Substitutions in a minibinder against a GAF domain-containing protein from Burkholderia ubonensis

Target sequence: MSTANDWFKHVEDAFQRTVGHRLFTAMRIVASGGEAERIYSNDERAYPLTGRKPMLRDAWYTRVVVEQRSFLARQPDEFRAFYADHEKIVAMGLGSAINVPVIHDGHVLGTINLLDRCHAYAESVLPTCERLAHGAVQAFLSAAAGSGK

Starting binder: MRRLTESERRKFRRLLRELLVRLTGNPAFARVAVAAMTDEEVVKTLAFLRRGGDDAIDYFDPV

Computed backbone of the complex, before any changes:
């Protein structure tokens, strides 16, 4: 976890200073948008890094991957249909979430994921998140080079 | 994509719920997730998840 992890650490620090989070993860989207893997986590006990896993083609996918728009859930009812581990999230004291697409050359490289207590996030923060996520392009490119893709 | 018949709609949603229960261990999530999908989303998801065959044992949660 050399260069890519260092890049993600810097990205996380920028998000913490401006938006705030308790859980911060990054997922890389691969295989022409069919699979994802968690490549960074600030809480590896709860959310360890993973290998490639298939993605659902639900309304979340359409919004984030196809339409390249941030997903915001202000409370658990708003992510319960999309996050299978929503009960674990709530048990951790988390209740709001943002998935921010990282866009490069017209494609979503992956997402930056922020979670915090219920009602910590509102739509007004999304433009800031999207600007900061652009700063993560190099982190995602470094991760792809290190993994052989 | 052509429209599904009512029989196809019920069948595909049942298959996807069963698959999601196997993948997540969470029947309540499976029910809520499939209920929130359009017919097109159900068919597309089945197509992608079934590429791993009946042995698909995992899927990526967006966290």
């Amino acid at each position: 976890m050399s260069t890519a992890n260092d890049w993600f650490k810097h990205v996380e620090d920028a998000f913490q200073r401006t938006v705030g989070h308790r859980l911060f993860t990054a997922m890389r989207i691969v295989a022409s948008g069919g699979e994802a893997e968690r490549i960074y986590s600030n809480d590896e006990r709860a959310y360890p890094l993973t290998g490639r896993k298939p993605m659902l083609r639900d309304a979340w996918y359409t919004r984030v991957v196809v339409e390249q728009r941030s997903f915001l859930a202000r409370q658990p009812d708003e992510f319960r249909a999309f996050y299978a581990d929503h009960e674990k999230i709530v048990a951790m004291g988390l209740g709001s979430a943002i998935n921010v697409p990282v866009i490069h050359d017209g494609h979503v490289l992956g997402t930056i994921n922020l979670l915090d207590r219920c009602h910590a996030y509102a739509e007004s923060v999304l433009p800031t998140c999207e600007r900061l996520a652009h700063g993560a392009v190099q982190a995602f490119l470094s991760a792809a080079a290190g993994s052989g893709k | 994509m052509r429209r599904l018949t009512e029989s196809e709609r019920r069948k595909f949603r049942r298959l996807l719920r069963e698959l999601l229960v196997r993948l997540t261990g969470n029947p309540a999530f499976a029910r809520v997730a499939v209920a929130a999908m359009t017919d097109e989303e159900v068919v597309k998801t089945l197509a992608f998840l079934r590429r791993g065959g009946d042995d698909a044992i995992d899927y990526f949660d967006p966290v």

All structures and binding effects described here are computed, and none has been measured.

Design 1. F48Y leaves predicted binding about the same. Phe48, in the binder's third helix, rests against the target's Arg57. Tyrosine keeps that contact, reaches Pro54 and Gly34, and hydrogen-bonds to the Gly34 backbone, while the binder's Glu41 loses its packing with Arg57. The extra contacts bring no net benefit, and the starting sequence remains the working design.

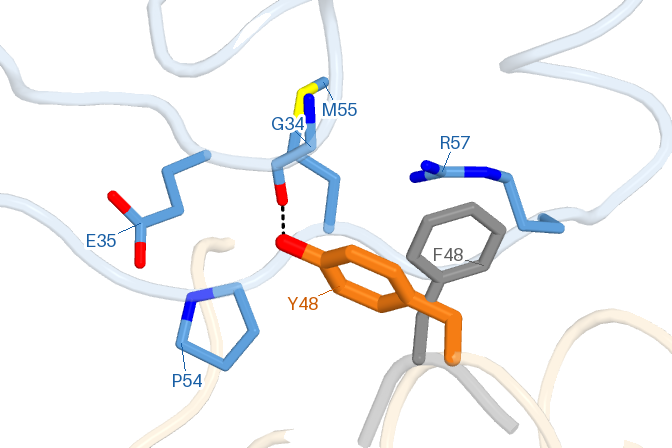
F48Y beside target Gly34, Pro54 and Arg57, with the old side chain in gray, the new one in orange and target residues in blue. The close-ups each come from a single predicted structure, whose polar contacts are dashed; a bond that most other predictions lack is treated as absent in the text.

Design 2. L20S is predicted to bind worse. Leu20, in the first helix, lies against the target's Leu56, and with serine the binder has no reliable placement. A small polar side chain probably cannot cover this hydrophobic spot, and it may also support the binder's fold less well. Leu20 stays.

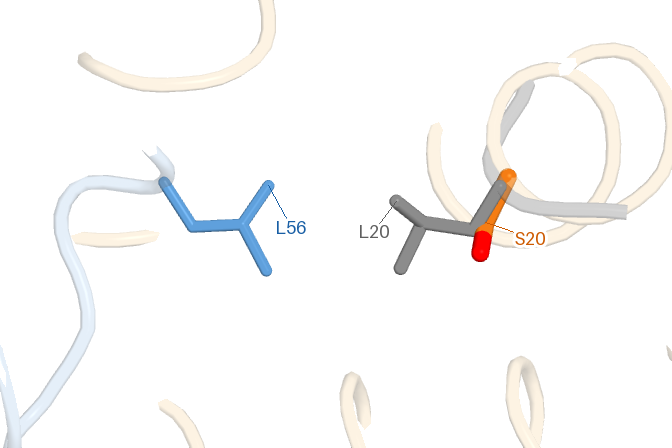
L20S near target Leu56, with the two binders superimposed.

Design 3. E41Q gives a predicted gain. Glu41, in the third helix, packs against the target's Arg57 and Asp58 and hydrogen-bonds to the Ala59 backbone. Gln41 makes no lasting contact, and the binder shifts. Its Asn26 gains hydrogen bonds to the target backbone at Arg80 and Tyr83, and its Ala28 meets Ala81. Binder Leu20, Phe29 and Met37 lose contact with Leu56, Tyr83 and Asp58, respectively. Removing a negative charge beside the target's Asp58 may allow a better fit elsewhere. This becomes the working design.

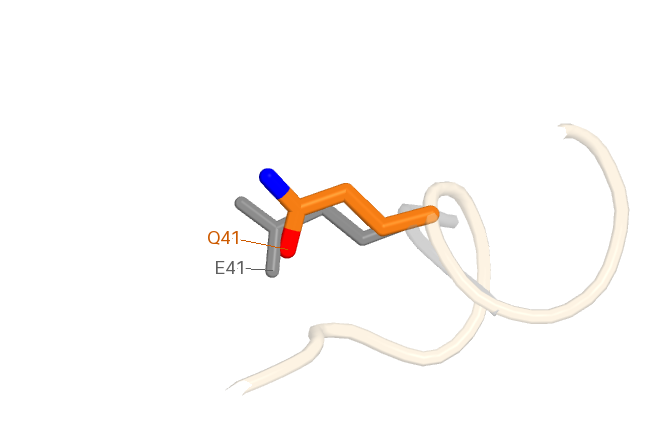
E41Q with the two binders superimposed and no target residue near enough to draw.

Design 4. V63Q is expected to be a much weaker binder. Val63, the binder's last residue, sits among the target's Tyr47, Tyr83 and Leu115, and its backbone hydrogen-bonds to Arg38. With glutamine, the model cannot place the binder with confidence. A polar amide seems a poor match for these aromatic and aliphatic walls, and the substitution is dropped.

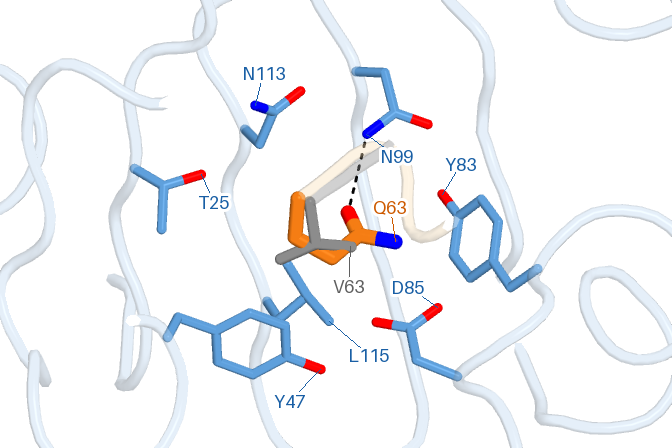
V63Q among target Tyr47, Tyr83, Asn113 and Leu115.

Design 5. A33V and Y59F together bring a large predicted loss. Ala33, in the second helix, only grazes the target's Leu56, while Tyr59, in the fourth, lies on Lys53 and Pro54. The variant has no dependable binding position. Valine could crowd its neighbours or weaken the helix, or the tyrosine hydroxyl could matter, but this pair cannot separate those explanations. Neither is kept.

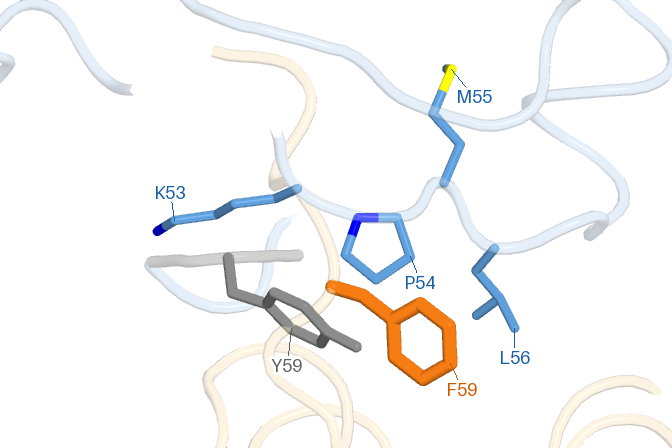
Y59F beside target Lys53, Pro54, Met55 and Leu56.

Design 6. Y59F with V63I is predicted to bind better. Phe59 keeps the target's Pro54 but leaves Lys53. Ile63 retains valine's contacts, extends to Ile89 and Asn113, and adds a backbone hydrogen bond to Thr25. The binder's Asp61 also stops packing against the target's Asp85. Fuller hydrophobic filling of the pocket is a plausible cause, although neither substitution is tested alone. Phe59 is tolerated here, which casts suspicion on A33V in design 5. Both substitutions enter the working design.

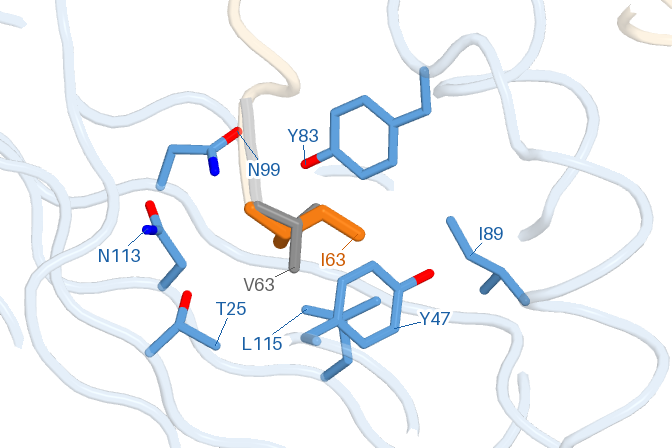
V63I among target Thr25, Tyr47, Tyr83, Ile89, Asn113 and Leu115.

Design 7. With N26V, predicted binding is far worse. Asn26, in the loop before the binder's second helix, hydrogen-bonds to the target backbone at Arg80, Tyr83 and Ala84. Valine has no polar side-chain group to do this, and no convincing complex emerges. The amide appears to anchor this loop, so Asn26 stays.

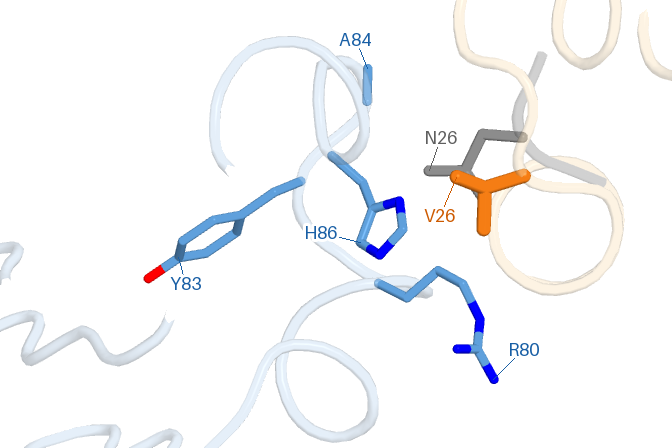
N26V near target Arg80, Tyr83, Ala84 and His86, with the two binders superimposed.

Design 8. N26V combined with F59Y is also expected to be a much weaker binder. The pair removes the amide that bonds to the target backbone and restores a hydroxyl to the ring lying on the target's Pro54. The binder's placement is again uncertain. N26V alone is enough for such a loss, so this shows only that Tyr59 does not rescue it. The working design is unchanged.

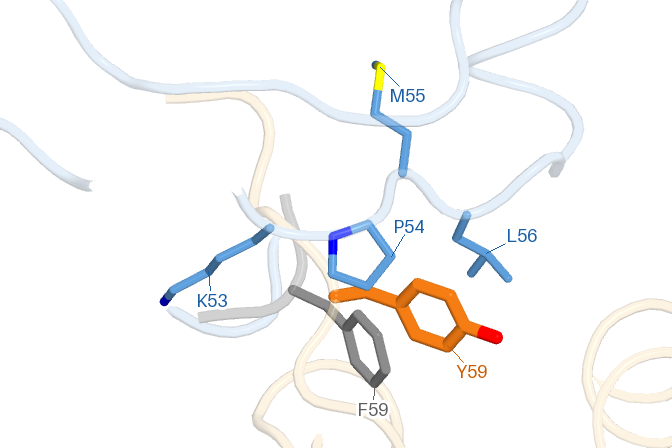
F59Y beside target Lys53, Pro54, Met55 and Leu56.

Design 9. D61S yields a predicted gain. Asp61, in the binder's tail, holds a negative charge close to the target's Asp85, whereas Ser61 hydrogen-bonds to that residue. Elsewhere, binder Val32 gains contact with the target's Asp58, and Ile63 loses Ile89. The likely benefit is that a small neutral hydrogen-bond donor replaces a repelling charge. Ser61 joins the working design.

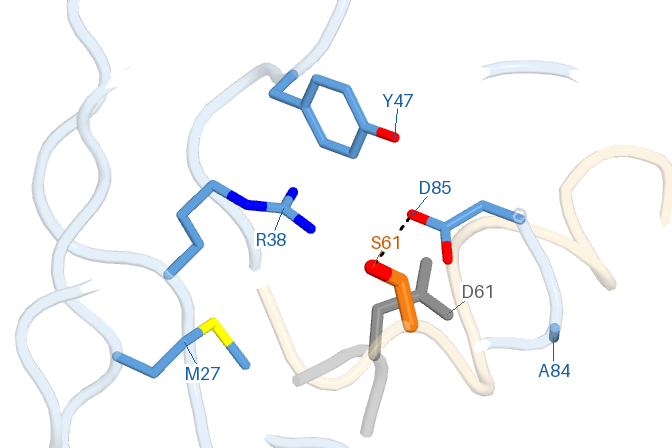
D61S near target Arg38, Tyr47, Ala84 and Asp85.

Design 10. I57L is predicted to bind much worse. Ile57, in the fourth helix, packs against the target's Asp85, and leucine does the same, so the contacts do not explain the loss. The different branching might disturb how this helix sits within the binder. Ile57 is retained.

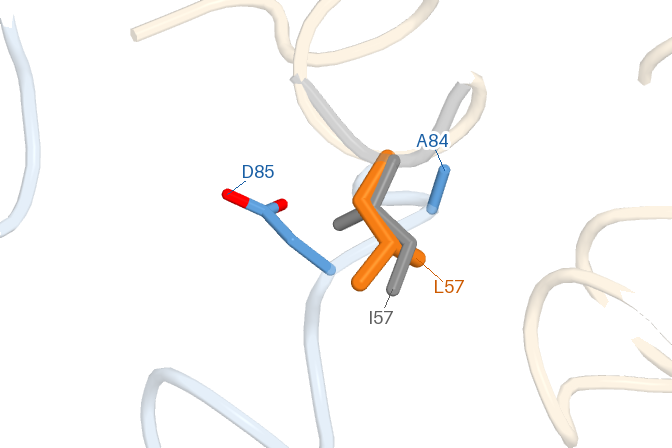
I57L beside target Ala84 and Asp85.

Design 11. F29Y and F59E produce a large predicted loss. Phe29, in the second helix, nestles among the target's Leu56, Ala81, Phe82 and Ala84, and Phe59 in the working design covers Lys53 and Pro54. The variant finds no trustworthy position on the target. Tyrosine may bury a hydroxyl in a nonpolar patch, and glutamate gives up ring packing even though it could pair with Lys53. Either could be responsible, and both are discarded.

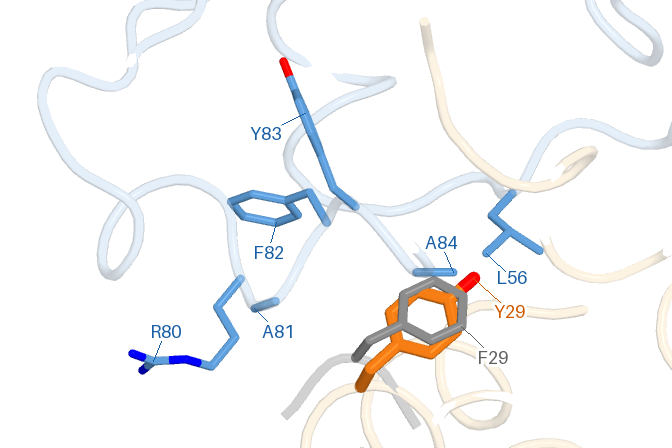
F29Y among target Leu56, Ala81, Phe82 and Ala84.

Design 12. M37V is expected to be a far weaker binder. Met37, in the loop after the second helix, reaches the target's Leu56. With valine, the modelled complex is unreliable. Since both residues are hydrophobic, the length and flexibility of methionine are probably what count. Met37 stays.

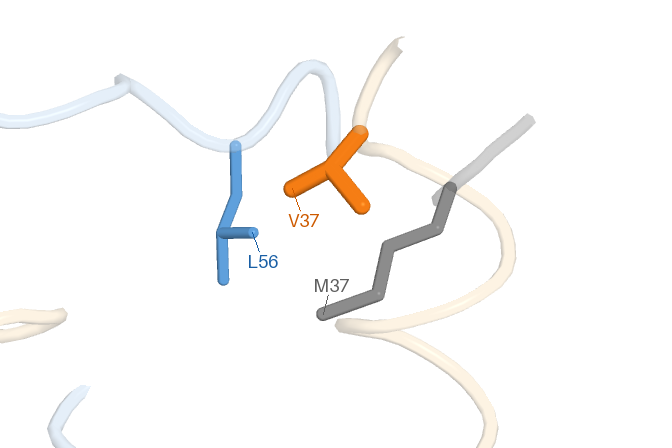
M37V near target Leu56.

Design 13. A36S with R50E is predicted to bind far worse. Ala36, in the second helix, packs against the target's Asp58, while serine only brushes Leu56 and Arg57. Position 50, in the third helix, has no lasting target contact as arginine or glutamate. Binder Asn26 loses its hydrogen bond to Tyr83 and Ala28 leaves Arg80 and Ala81, although Ile63 regains Ile89. The second helix appears less well seated, and the pair is not carried forward.

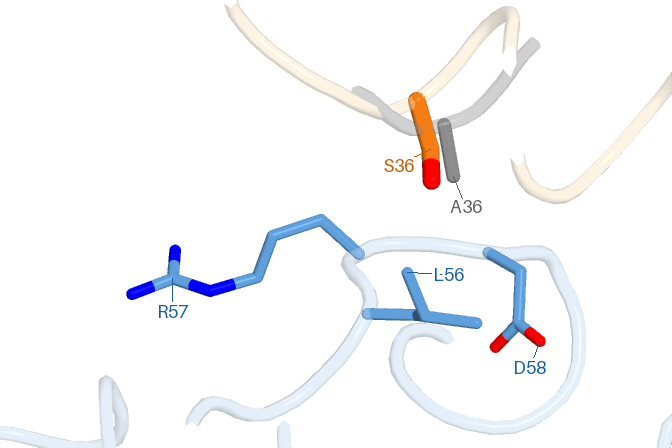
A36S beside target Leu56, Arg57 and Asp58.

Design 14. A36S alone also gives a large predicted loss. Alanine's packing on the target's Asp58 gives way to glancing contact with Leu56, Arg57 and Asp58. Binder Ala28 loses Arg80 and Val32 loses Asp58, while Ile63 again reaches Ile89. R50E is therefore not needed to explain design 13. Serine's polarity and lower helix preference may both loosen a close fit, and Ala36 is kept.

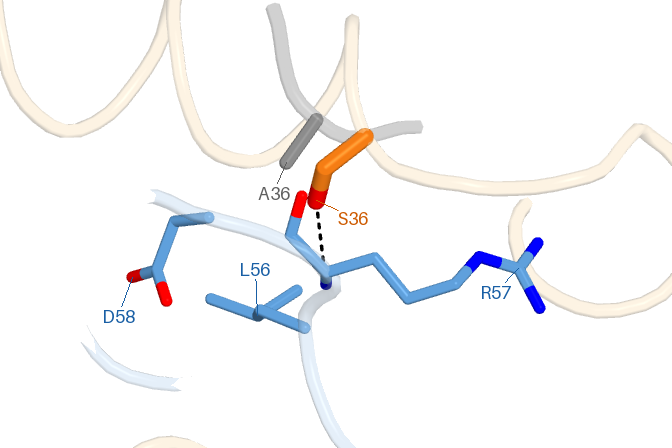
A36S as a single substitution, near target Leu56, Arg57 and Asp58.

Design 15. For V32S, the prediction is much weaker binding. Val32, in the second helix, spans the target's Asp58 and Phe82, whereas serine touches only Ala81. Binder Phe59 also loses Lys53, and Ile63 picks up Ile89. Valine's nonpolar bulk seems necessary to fill the space beside Phe82, so it stays.

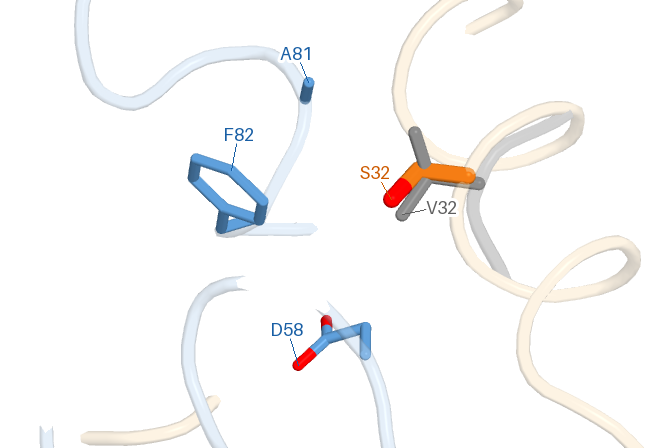
V32S near target Asp58, Ala81 and Phe82.

Design 16. N26V, now in the presence of Ser61, is again predicted to bind far worse. The hydrogen bonds from Asn26 to the target backbone at Arg80 and Tyr83 disappear, and valine makes no stable contact. Binder Ala28 leaves Arg80 and Ala81, and Val32 leaves Asp58. New contacts from Ala33 to Leu56, Ile57 to Ala84 and Ile63 to Ile89 do not compensate. This supports an anchoring role for Asn26, which is retained.

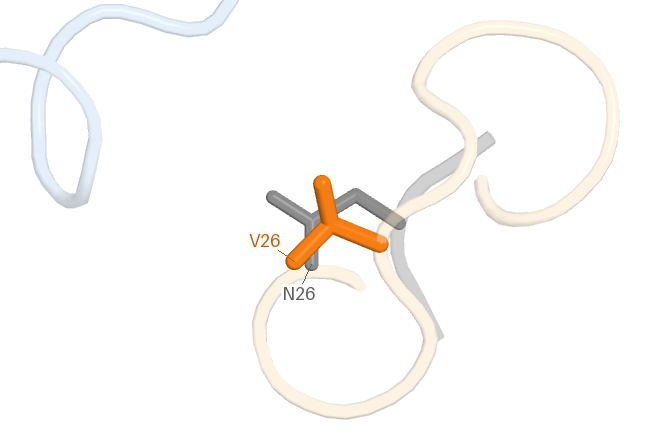
N26V with the two binders superimposed and no target residue close enough to show.

Design 9 is the best overall, carrying E41Q, Y59F, D61S and V63I. It is predicted to bind far better than the starting binder, and its interface is modelled with confidence.

Final binder: MRRLTESERRKFRRLLRELLVRLTGNPAFARVAVAAMTDEQVVKTLAFLRRGGDDAIDFFSPI

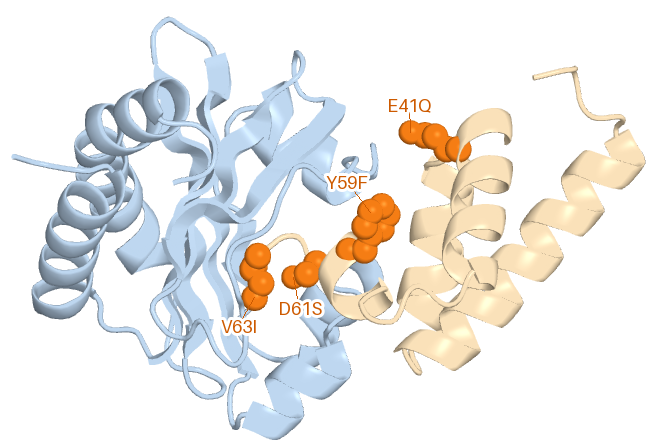
The whole final complex, with the target in pale blue, the binder in pale orange and the side chains that differ from the start as orange spheres.

The predictions favor a binder that grips this target with both its second helix and its tail. Around that helix, they favor an amide at position 26 for the target backbone at Arg80 and Tyr83, and close nonpolar packing beside it. Ala28 meets Arg80 and Ala81, Phe29 covers Leu56 and Phe82, Val32 spans Asp58 and Phe82, Ala36 fits against Asp58, and the long Met37 reaches Leu56.

Toward the tail, the favored design has isoleucine at 57 against the target's Asp85, a salt bridge from binder Asp58 to target Arg38, and aromatic rings at 59 and 60 over the stretch from Lys53 to Leu56. Serine at 61 bonds to Asp85, Pro62 lies on Trp60 and Tyr83, and a branched hydrophobic residue at 63 fills the pocket formed by Tyr47, Tyr83 and Leu115. Binder positions 29, 59 and 63 owe their support partly to paired substitutions, and 28, 58, 60 and 62 to modelled contacts alone.

The predictions argue against acidic side chains at binder positions 41 and 61, serine at 20, 32 or 36, valine at 26 or 37, leucine at 57 and glutamine at 63. An added contact is not enough by itself: Ile63 reaches the target's Ile89 in several designs that are expected to bind much more weakly.